# Reading an antibody interface on a DUF2188 protein, swap by swap

The target is a DUF2188 domain-containing protein, and the sequence here may be just one domain of it. The site is a loop with charged and aromatic side chains, plus the neighbouring strands. The binder is an antibody Fv. All structures and binding effects below are computed estimates, and it would take experiments to confirm them.

Target: MSIRSLAKNLPADPDKAGWVLGWGVLRDRYPWHFVDVFADQTTARAEAQRRGAGYVVEFGSHRLGSDEFVCGVTPPEG

Starting Fv: VH: QVQLQESGAEVMKPGASVKISCKATGYLSQKDSFEWVKQRPGHGLEWIGEIAYASGRTYYNEKFKGKATFTADTSSNTAYMQLSSLTSEDSAVYYCARYSEDDIYWGQGTTLTVSS VL: DIELTQSPATLSVTPGDSVSLSCRASQSVGNILHWYQQKSHESPRLLIKYASTLDSGIPSRFSGSGSGTDFTLSINSVETEDFGMYFCQQVLGEELTFGGGTKLEIK

Predicted starting complex, target first:
Amino acid sequence: MSIRSLAKNLPADPDKAGWVLGWGVLRDRYPWHFVDVFADQTTARAEAQRRGAGYVVEFGSHRLGSDEFVCGVTPPEG
Amino acid sequence: QVQLQESGAEVMKPGASVKISCKATGYLSQKDSFEWVKQRPGHGLEWIGEIAYASGRTYYNEKFKGKATFTADTSSNTAYMQLSSLTSEDSAVYYCARYSEDDIYWGQGTTLTVSS
Amino acid sequence: DIELTQSPATLSVTPGDSVSLSCRASQSVGNILHWYQQKSHESPRLLIKYASTLDSGIPSRFSGSGSGTDFTLSINSVETEDFGMYFCQQVLGEELTFGGGTKLEIK
């Protein structure tokens, strides 16, 4: 799987050292796949649409340098 | 080693609903999904659909939309499938399967008999 | 909707024979195809994942090959415990469809 660390300028997750918050793009069904995390929801939605069926956008926490992404974080307004 | 345990066989009347459980052992994560599969006597395997374990997001075979409903209880490592408005066409063995990044496990099957 | 066609429907062999089972997809699935064995009154058993990767605990006489639309499950020197049904499954499409199955039976 391709793992990108373009998001090092994203806000740090206050609860997880080494993790950042953002709009994750992932395949949330078998076979599972994390694509990347973005600052901007519109960019993430475009990437998910390009990837096709099974790919979704979720706001969450991503461990830099890995394919780990945890959903269910409330995005900040604006 | 038993990885998935389905609920026991059911005998139901037409028009009723039934809920089949599938309890997993071990650690489950966001990478896990539960697949549901129907097998009628003398027939092959028919995919009903899937629930992503952590998010609860569901994906259905179009044929089973309105018939099957999936849920998951992450506190008990259990996935559920409810079948509604039962008819004799619903008589079958129903399997759950846990699909993860590197592993696939199948439950033992739940036999459902719908008779008037 | 990706359809899988398995052939032959039935294959009659003597223990010790080597056999090949075919699974053909209506459109490319890359290598995202699994093989299962199912014996009478049992749940399916995973044999091969991702076209060619042998699952843990499966005897080395089983192997898988192919990509795209044409896939083969091979059994080198069939043993008596190998008789039963064999199914392929694609897991790329929106629906995770199974093939119709091949019955491997004793001649």

H: and L: mark heavy- and light-chain residues, numbered sequentially along each chain rather than by an antibody scheme. Residues without a prefix belong to the target.

The site's loop runs through Asp28, Arg29, Tyr30, Pro31 and Trp32, with Val56, Glu58 and Phe69 on nearby strands. In the starting model, CDR-H1 lies against Trp32 and CDR-H2 meets Asp28 and Arg29, including a salt bridge from H:Glu50 to Arg29. CDR-H3 and the light chain surround Tyr30. Each variant is compared with the reference, meaning the best design so far.

## 1. H:K31L/H:R57F

The predicted change in binding for H:K31L/H:R57F is a large decrease. In the reference, H:Lys31 rests on Trp32 and forms a salt bridge with Asp67, while H:Arg57 pairs with Asp28 and Glu58 and leans on Val56. Leucine and phenylalanine cannot replace those charges, which may explain the drop. The variant yields no reliable pose, so its contacts are unknown.

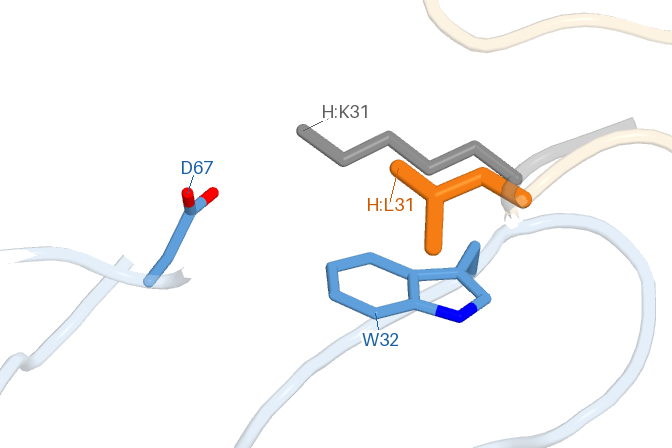
H:K31L is laid onto the earlier pose near Trp32 and Asp67, with the old side chain gray, the new one orange and target residues blue. Only one of the repeated predictions is pictured each time, with dashes for its possible hydrogen bonds; the discussion ignores those that don't recur across predictions.

## 2. H:Y59R/H:Y99V

Swapped into the reference, H:Y59R/H:Y99V is predicted to impair binding. H:Tyr59, in CDR-H2, lies against Arg29 and hydrogen-bonds to the Asp28 backbone. Arginine gains a salt bridge to Asp28 but puts positive charge beside Arg29, a plausible cost. H:Val99 still touches Tyr30, with less surface to offer than tyrosine. Some contacts appear elsewhere, but the hydrogen bonds from H:Glu50 to the Tyr30 backbone and H:Ser55 to Asp28 disappear.

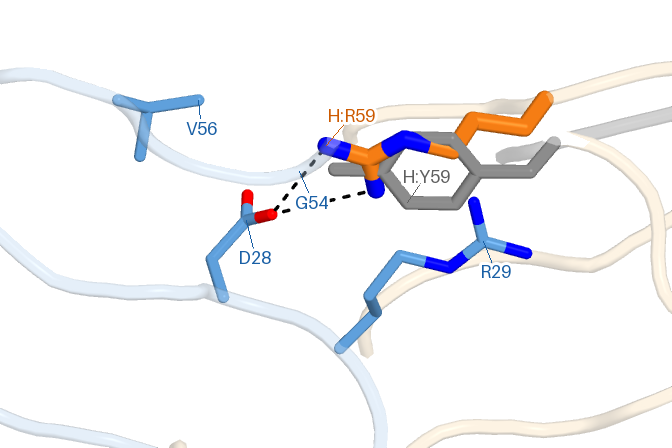
H:Y59R is shown with Asp28, Arg29, Gly54 and Val56.

## 3. H:A52Y/H:Y59K

The H:A52Y/H:Y59K variant is expected to leave the binder less able to bind the target. H:Ala52 sits against Asp28, whereas the bulkier tyrosine reaches Arg29 and the Tyr30 backbone. H:Lys59 gives up the hydrogen bond to the Asp28 backbone and again brings a like charge to Arg29. The same H:Glu50 and H:Ser55 hydrogen bonds are lost. Repulsion or crowding in CDR-H2 could be responsible.

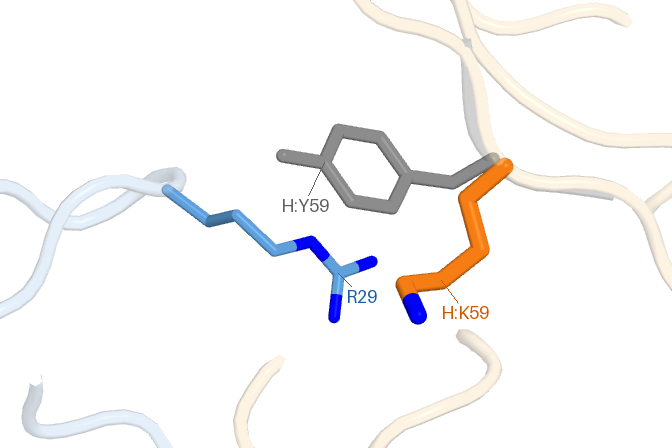
H:Y59K is shown beside Arg29, with the old binder laid onto the new pose.

## 4. H:Y59D/H:Y99S

When H:Y59D/H:Y99S is introduced, predicted binding declines sharply, and no dependable pose emerges. Aspartate might seem a natural partner for Arg29, but Asp28 is also close. These swaps also remove the rings that cover Arg29 and Tyr30. Neither charge has helped at H:59, which suggests the ring matters, although every test includes a second swap.

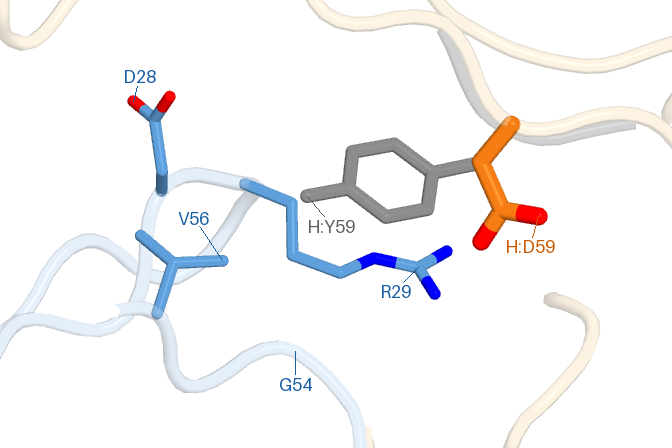
H:Y59D is laid onto the earlier pose, with Asp28, Arg29, Gly54 and Val56.

## 5. H:S100Y/L:G93Q

With H:S100Y/L:G93Q, the binder is predicted to grip the target worse. H:Ser100 only grazes Tyr30, and the tyrosine replacing it finds no lasting contact. L:Gly93 brushes Arg27 and Arg29, while glutamine brushes only Arg29. These faint contacts do not explain the decline. Glycine may allow a CDR-L3 shape that glutamine disfavours, but that is a guess.

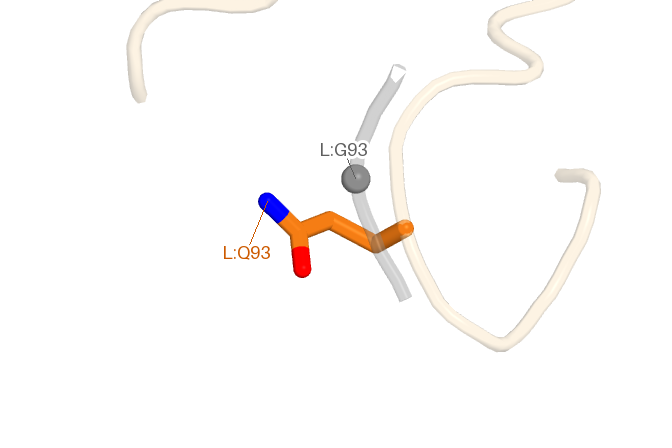
L:G93Q is shown with no target residue close enough to draw.

## 6. H:S33T/L:L96Y

In the H:S33T/L:L96Y variant, the modelled hold on the target is stronger. H:Ser33 hardly reaches Tyr30, but threonine, with its extra methyl group, packs against Arg29 and Tyr30. In CDR-L3, L:Leu96 only skims Arg29. Tyrosine lies against that arginine and hydrogen-bonds to both it and the Tyr30 backbone.

Both swaps seem to fill loose space around the target loop, though their contributions cannot be separated. This variant becomes the reference.

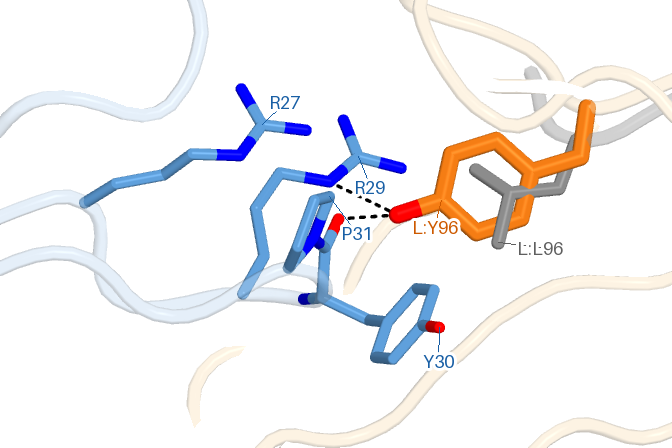
L:L96Y is shown with Arg27, Arg29, Tyr30 and Pro31.

## 7. H:S100G/H:I104F

For H:S100G/H:I104F, the computed change in binding is negligible. In CDR-H3, H:Gly100 remains as marginal to Tyr30 as serine is. H:Phe104 packs against Tyr30, which isoleucine scarcely reaches. An added aromatic contact evidently does not guarantee a gain, and the reference stays.

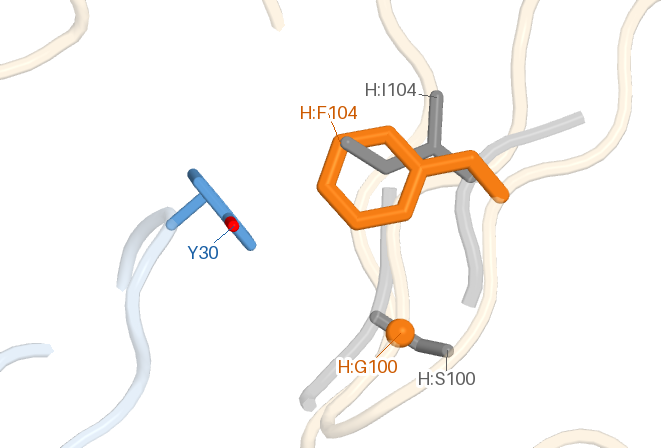
H:I104F and H:S100G are shown with Tyr30.

## 8. H:R57P

Placed in the reference, H:R57P is predicted to impair binding severely. Arginine's long side chain lies along Asp28 and Val56, and its charged tip pairs with Asp28 and Glu58. Proline barely reaches Asp28. H:Ala52 and H:Ser55 also lose hold of that residue, while H:Tyr59 shifts its hydrogen bond from the backbone to the side chain.

This single swap ties the loss to H:57. The missing charge is a likely cause, and proline may also distort CDR-H2.

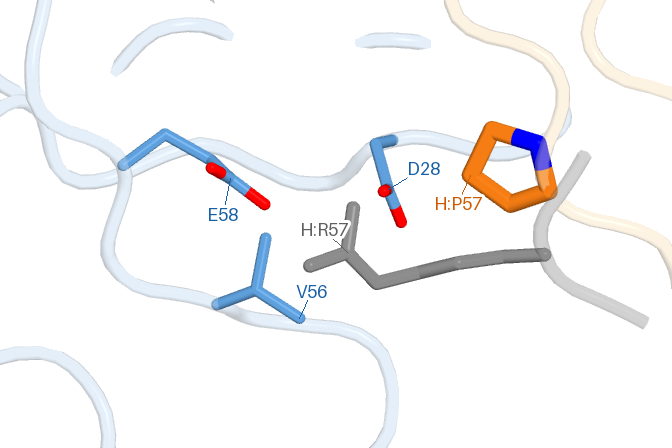
H:R57P is shown with Asp28, Val56 and Glu58.

## 9. H:K31L/L:Y50F

The H:K31L/L:Y50F variant is expected to leave the binder far less able to bind. H:Leu31 still meets Trp32 but cannot pair with Asp67. In CDR-L2, removing the L:Tyr50 hydroxyl removes its hydrogen bond to Tyr30, and phenylalanine rests on Pro31 instead. The light chain picks up other contacts, while H:Gln30 leaves Trp32 and H:Thr33 leaves Arg29 and Tyr30. Greasier side chains appear to be a poor trade at one or both positions.

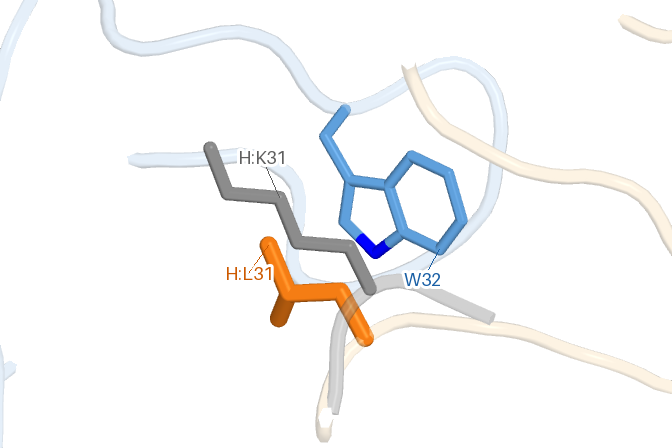
H:K31L is shown beside Trp32, with the old binder laid onto the new pose.

## 10. H:Y99W

When H:Y99W is introduced, predicted binding holds steady. Tryptophan covers Tyr30 as tyrosine does, and H:Glu101 no longer sits near the like charge of Asp67. Either ring seems acceptable here, while the smaller valine and serine appeared only in pairs that fared worse. The swap is not kept.

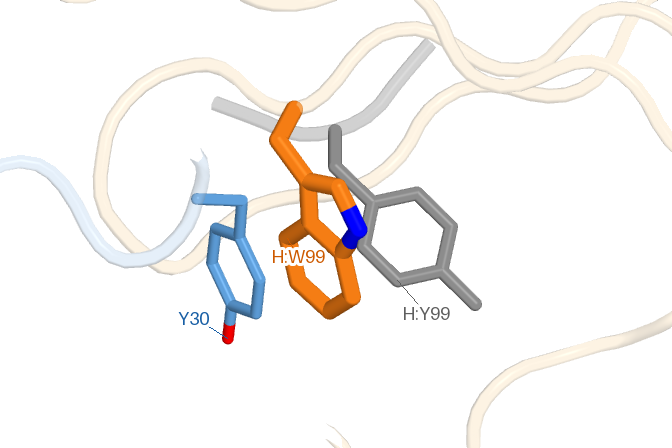
H:Y99W is shown with Tyr30.

## 11. H:S100L/L:Y96D

With H:S100L/L:Y96D, the binder is predicted to grip about the same. H:Leu100 still only grazes Tyr30. L:Asp96 trades tyrosine's packing and hydrogen bonds for a salt bridge to Arg29. The H:Glu101 backbone gains a hydrogen bond to Tyr30, and H:Gln30 slips off Trp32. Arg29 apparently accepts either a polar ring or an acid at L:96. The reference is unchanged.

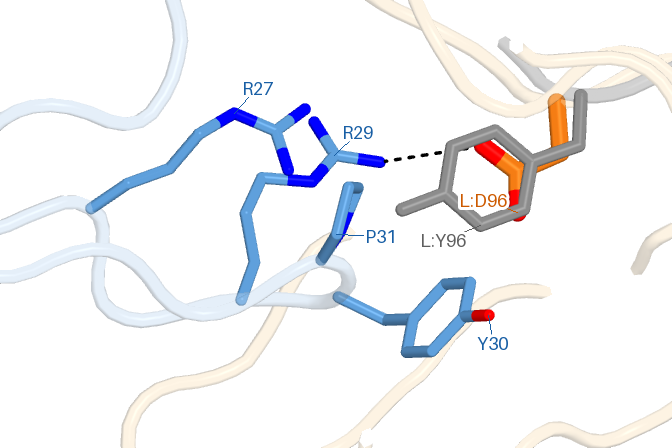
L:Y96D is shown with Arg27, Arg29, Tyr30 and Pro31.

## 12. H:Q30M/H:K31D

In the H:Q30M/H:K31D variant, the predicted hold is much weaker, with no trustworthy pose to inspect. In the reference both residues lie on Trp32, and H:Gln30 hydrogen-bonds to the Phe69 backbone. Methionine lacks glutamine's amide, and aspartate would bring negative charge toward Asp67. Either could upset this edge of the interface.

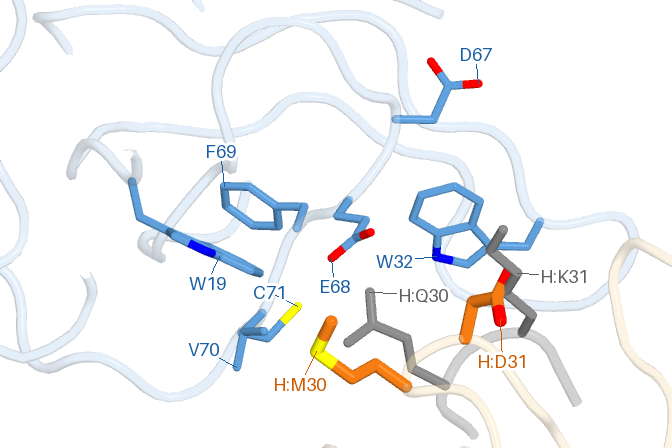
H:Q30M/H:K31D is shown with target residues including Trp32, Asp67, Phe69 and Cys71.

## 13. H:K31R

The modelled change in binding for H:K31R is essentially none. Arginine stays against Trp32 but makes no salt bridge to Asp67. H:Gln30 leaves Trp32 and gains a hydrogen bond to the Cys71 backbone. That salt bridge therefore looks dispensable, at least while H:31 remains long and positive. The reference keeps its lysine.

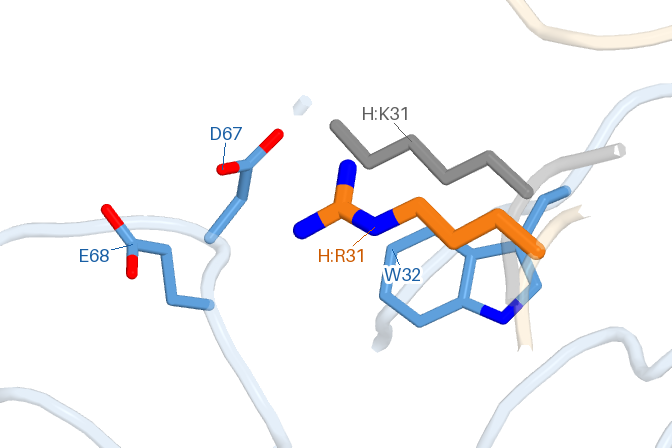
H:K31R is shown with Trp32, Asp67 and Glu68.

## 14. H:K31F/L:Y50L

Swapped into the reference, H:K31F/L:Y50L is predicted to impair binding heavily. Phenylalanine removes the positive charge beside Trp32 and Asp67, and leucine cannot hydrogen-bond to Tyr30 as L:Tyr50 does. No pose is reliable enough to read. The result echoes variant 9, but again both positions change together, so neither can be singled out.

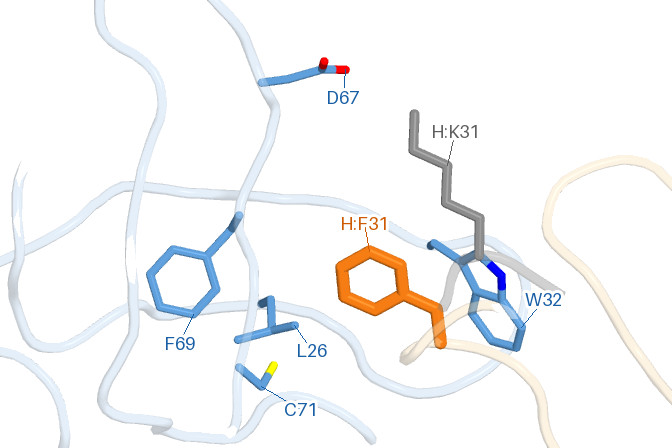
H:K31F is shown with Leu26, Trp32, Asp67, Phe69 and Cys71.

## 15. H:A54R

The H:A54R variant is expected to leave the binder better able to bind. Neither alanine nor arginine at this CDR-H2 position makes a lasting target contact. Elsewhere, H:Gln30 now packs against Cys71 and hydrogen-bonds to its backbone. H:Lys31 loses its salt bridge to Asp67, and H:Glu101 is no longer close to that acid.

The gain is presumably indirect, perhaps from a shifted loop or longer-range attraction to the target's acids. This variant becomes the reference.

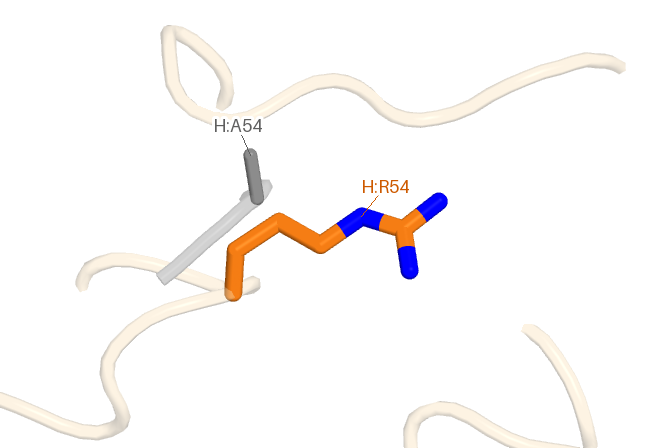
H:A54R is shown with no target residue close enough to draw.

## 16. L:I32L/L:V91L

When L:I32L/L:V91L is introduced, predicted binding improves. L:Leu32 only brushes Pro31, as isoleucine does, and L:Leu91 packs against Tyr30, as valine does. The visible difference is at L:Tyr96, which gains a hydrogen bond to Arg27 and settles against Tyr30. The leucines may seat the light chain more snugly, though neither is tested alone. Both are carried forward.

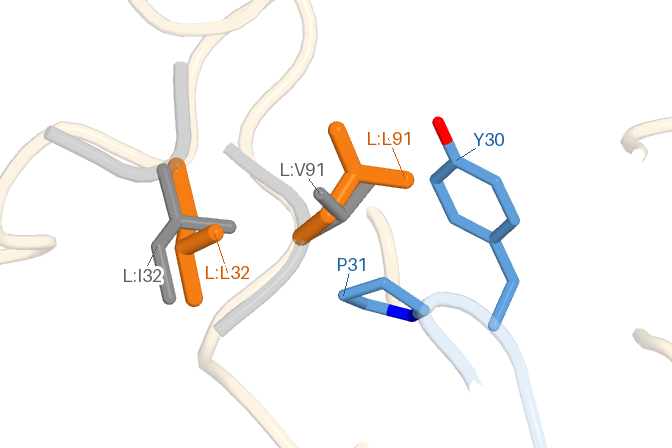
L:V91L and L:I32L are shown with Tyr30 and Pro31.

## What this target wants from a binder

The best design is variant 16, which carries H:S33T/H:A54R/L:I32L/L:V91L/L:L96Y. It is predicted to bind far better than the start, with moderate confidence in the modelled interface.

Final Fv: VH: QVQLQESGAEVMKPGASVKISCKATGYLSQKDTFEWVKQRPGHGLEWIGEIAYRSGRTYYNEKFKGKATFTADTSSNTAYMQLSSLTSEDSAVYYCARYSEDDIYWGQGTTLTVSS VL: DIELTQSPATLSVTPGDSVSLSCRASQSVGNLLHWYQQKSHESPRLLIKYASTLDSGIPSRFSGSGSGTDFTLSINSVETEDFGMYFCQQLLGEEYTFGGGTKLEIK

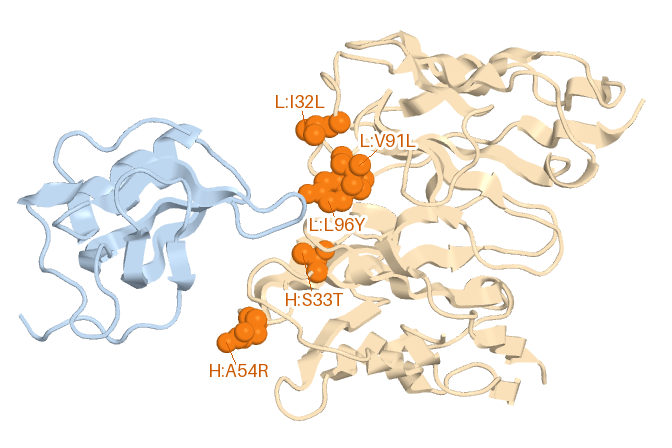
The final complex shows the target in pale blue, the binder in pale orange and the side chains changed from the start as orange spheres.

The predictions favor a close fit around Arg29 and Tyr30. Arg29 takes an acid at H:Glu50 and packing from H:Thr33, H:Tyr59 and L:Tyr96, where aspartate also appears tolerable. Tyr30 takes an aromatic ring at H:99, aliphatic packing from L:Leu91, and hydrogen bonds from L:His34 and L:Tyr50.

On the flanks, the models favor H:Arg57 across Asp28 and Glu58, supported by H:Ser55. They also favor H:Gln30 against the Phe69 and Cys71 backbone, and lysine or arginine at H:31 over Trp32. H:Arg54 helps without a steady contact of its own.

The clearest thing to avoid is proline in place of H:Arg57. Paired swaps also argue, less directly, against charge at H:59, small residues at H:99, hydrophobic or acidic residues at H:31, and losing the L:Tyr50 hydroxyl. Extra bulk at H:100 or H:104 brings no predicted benefit in the combinations tried.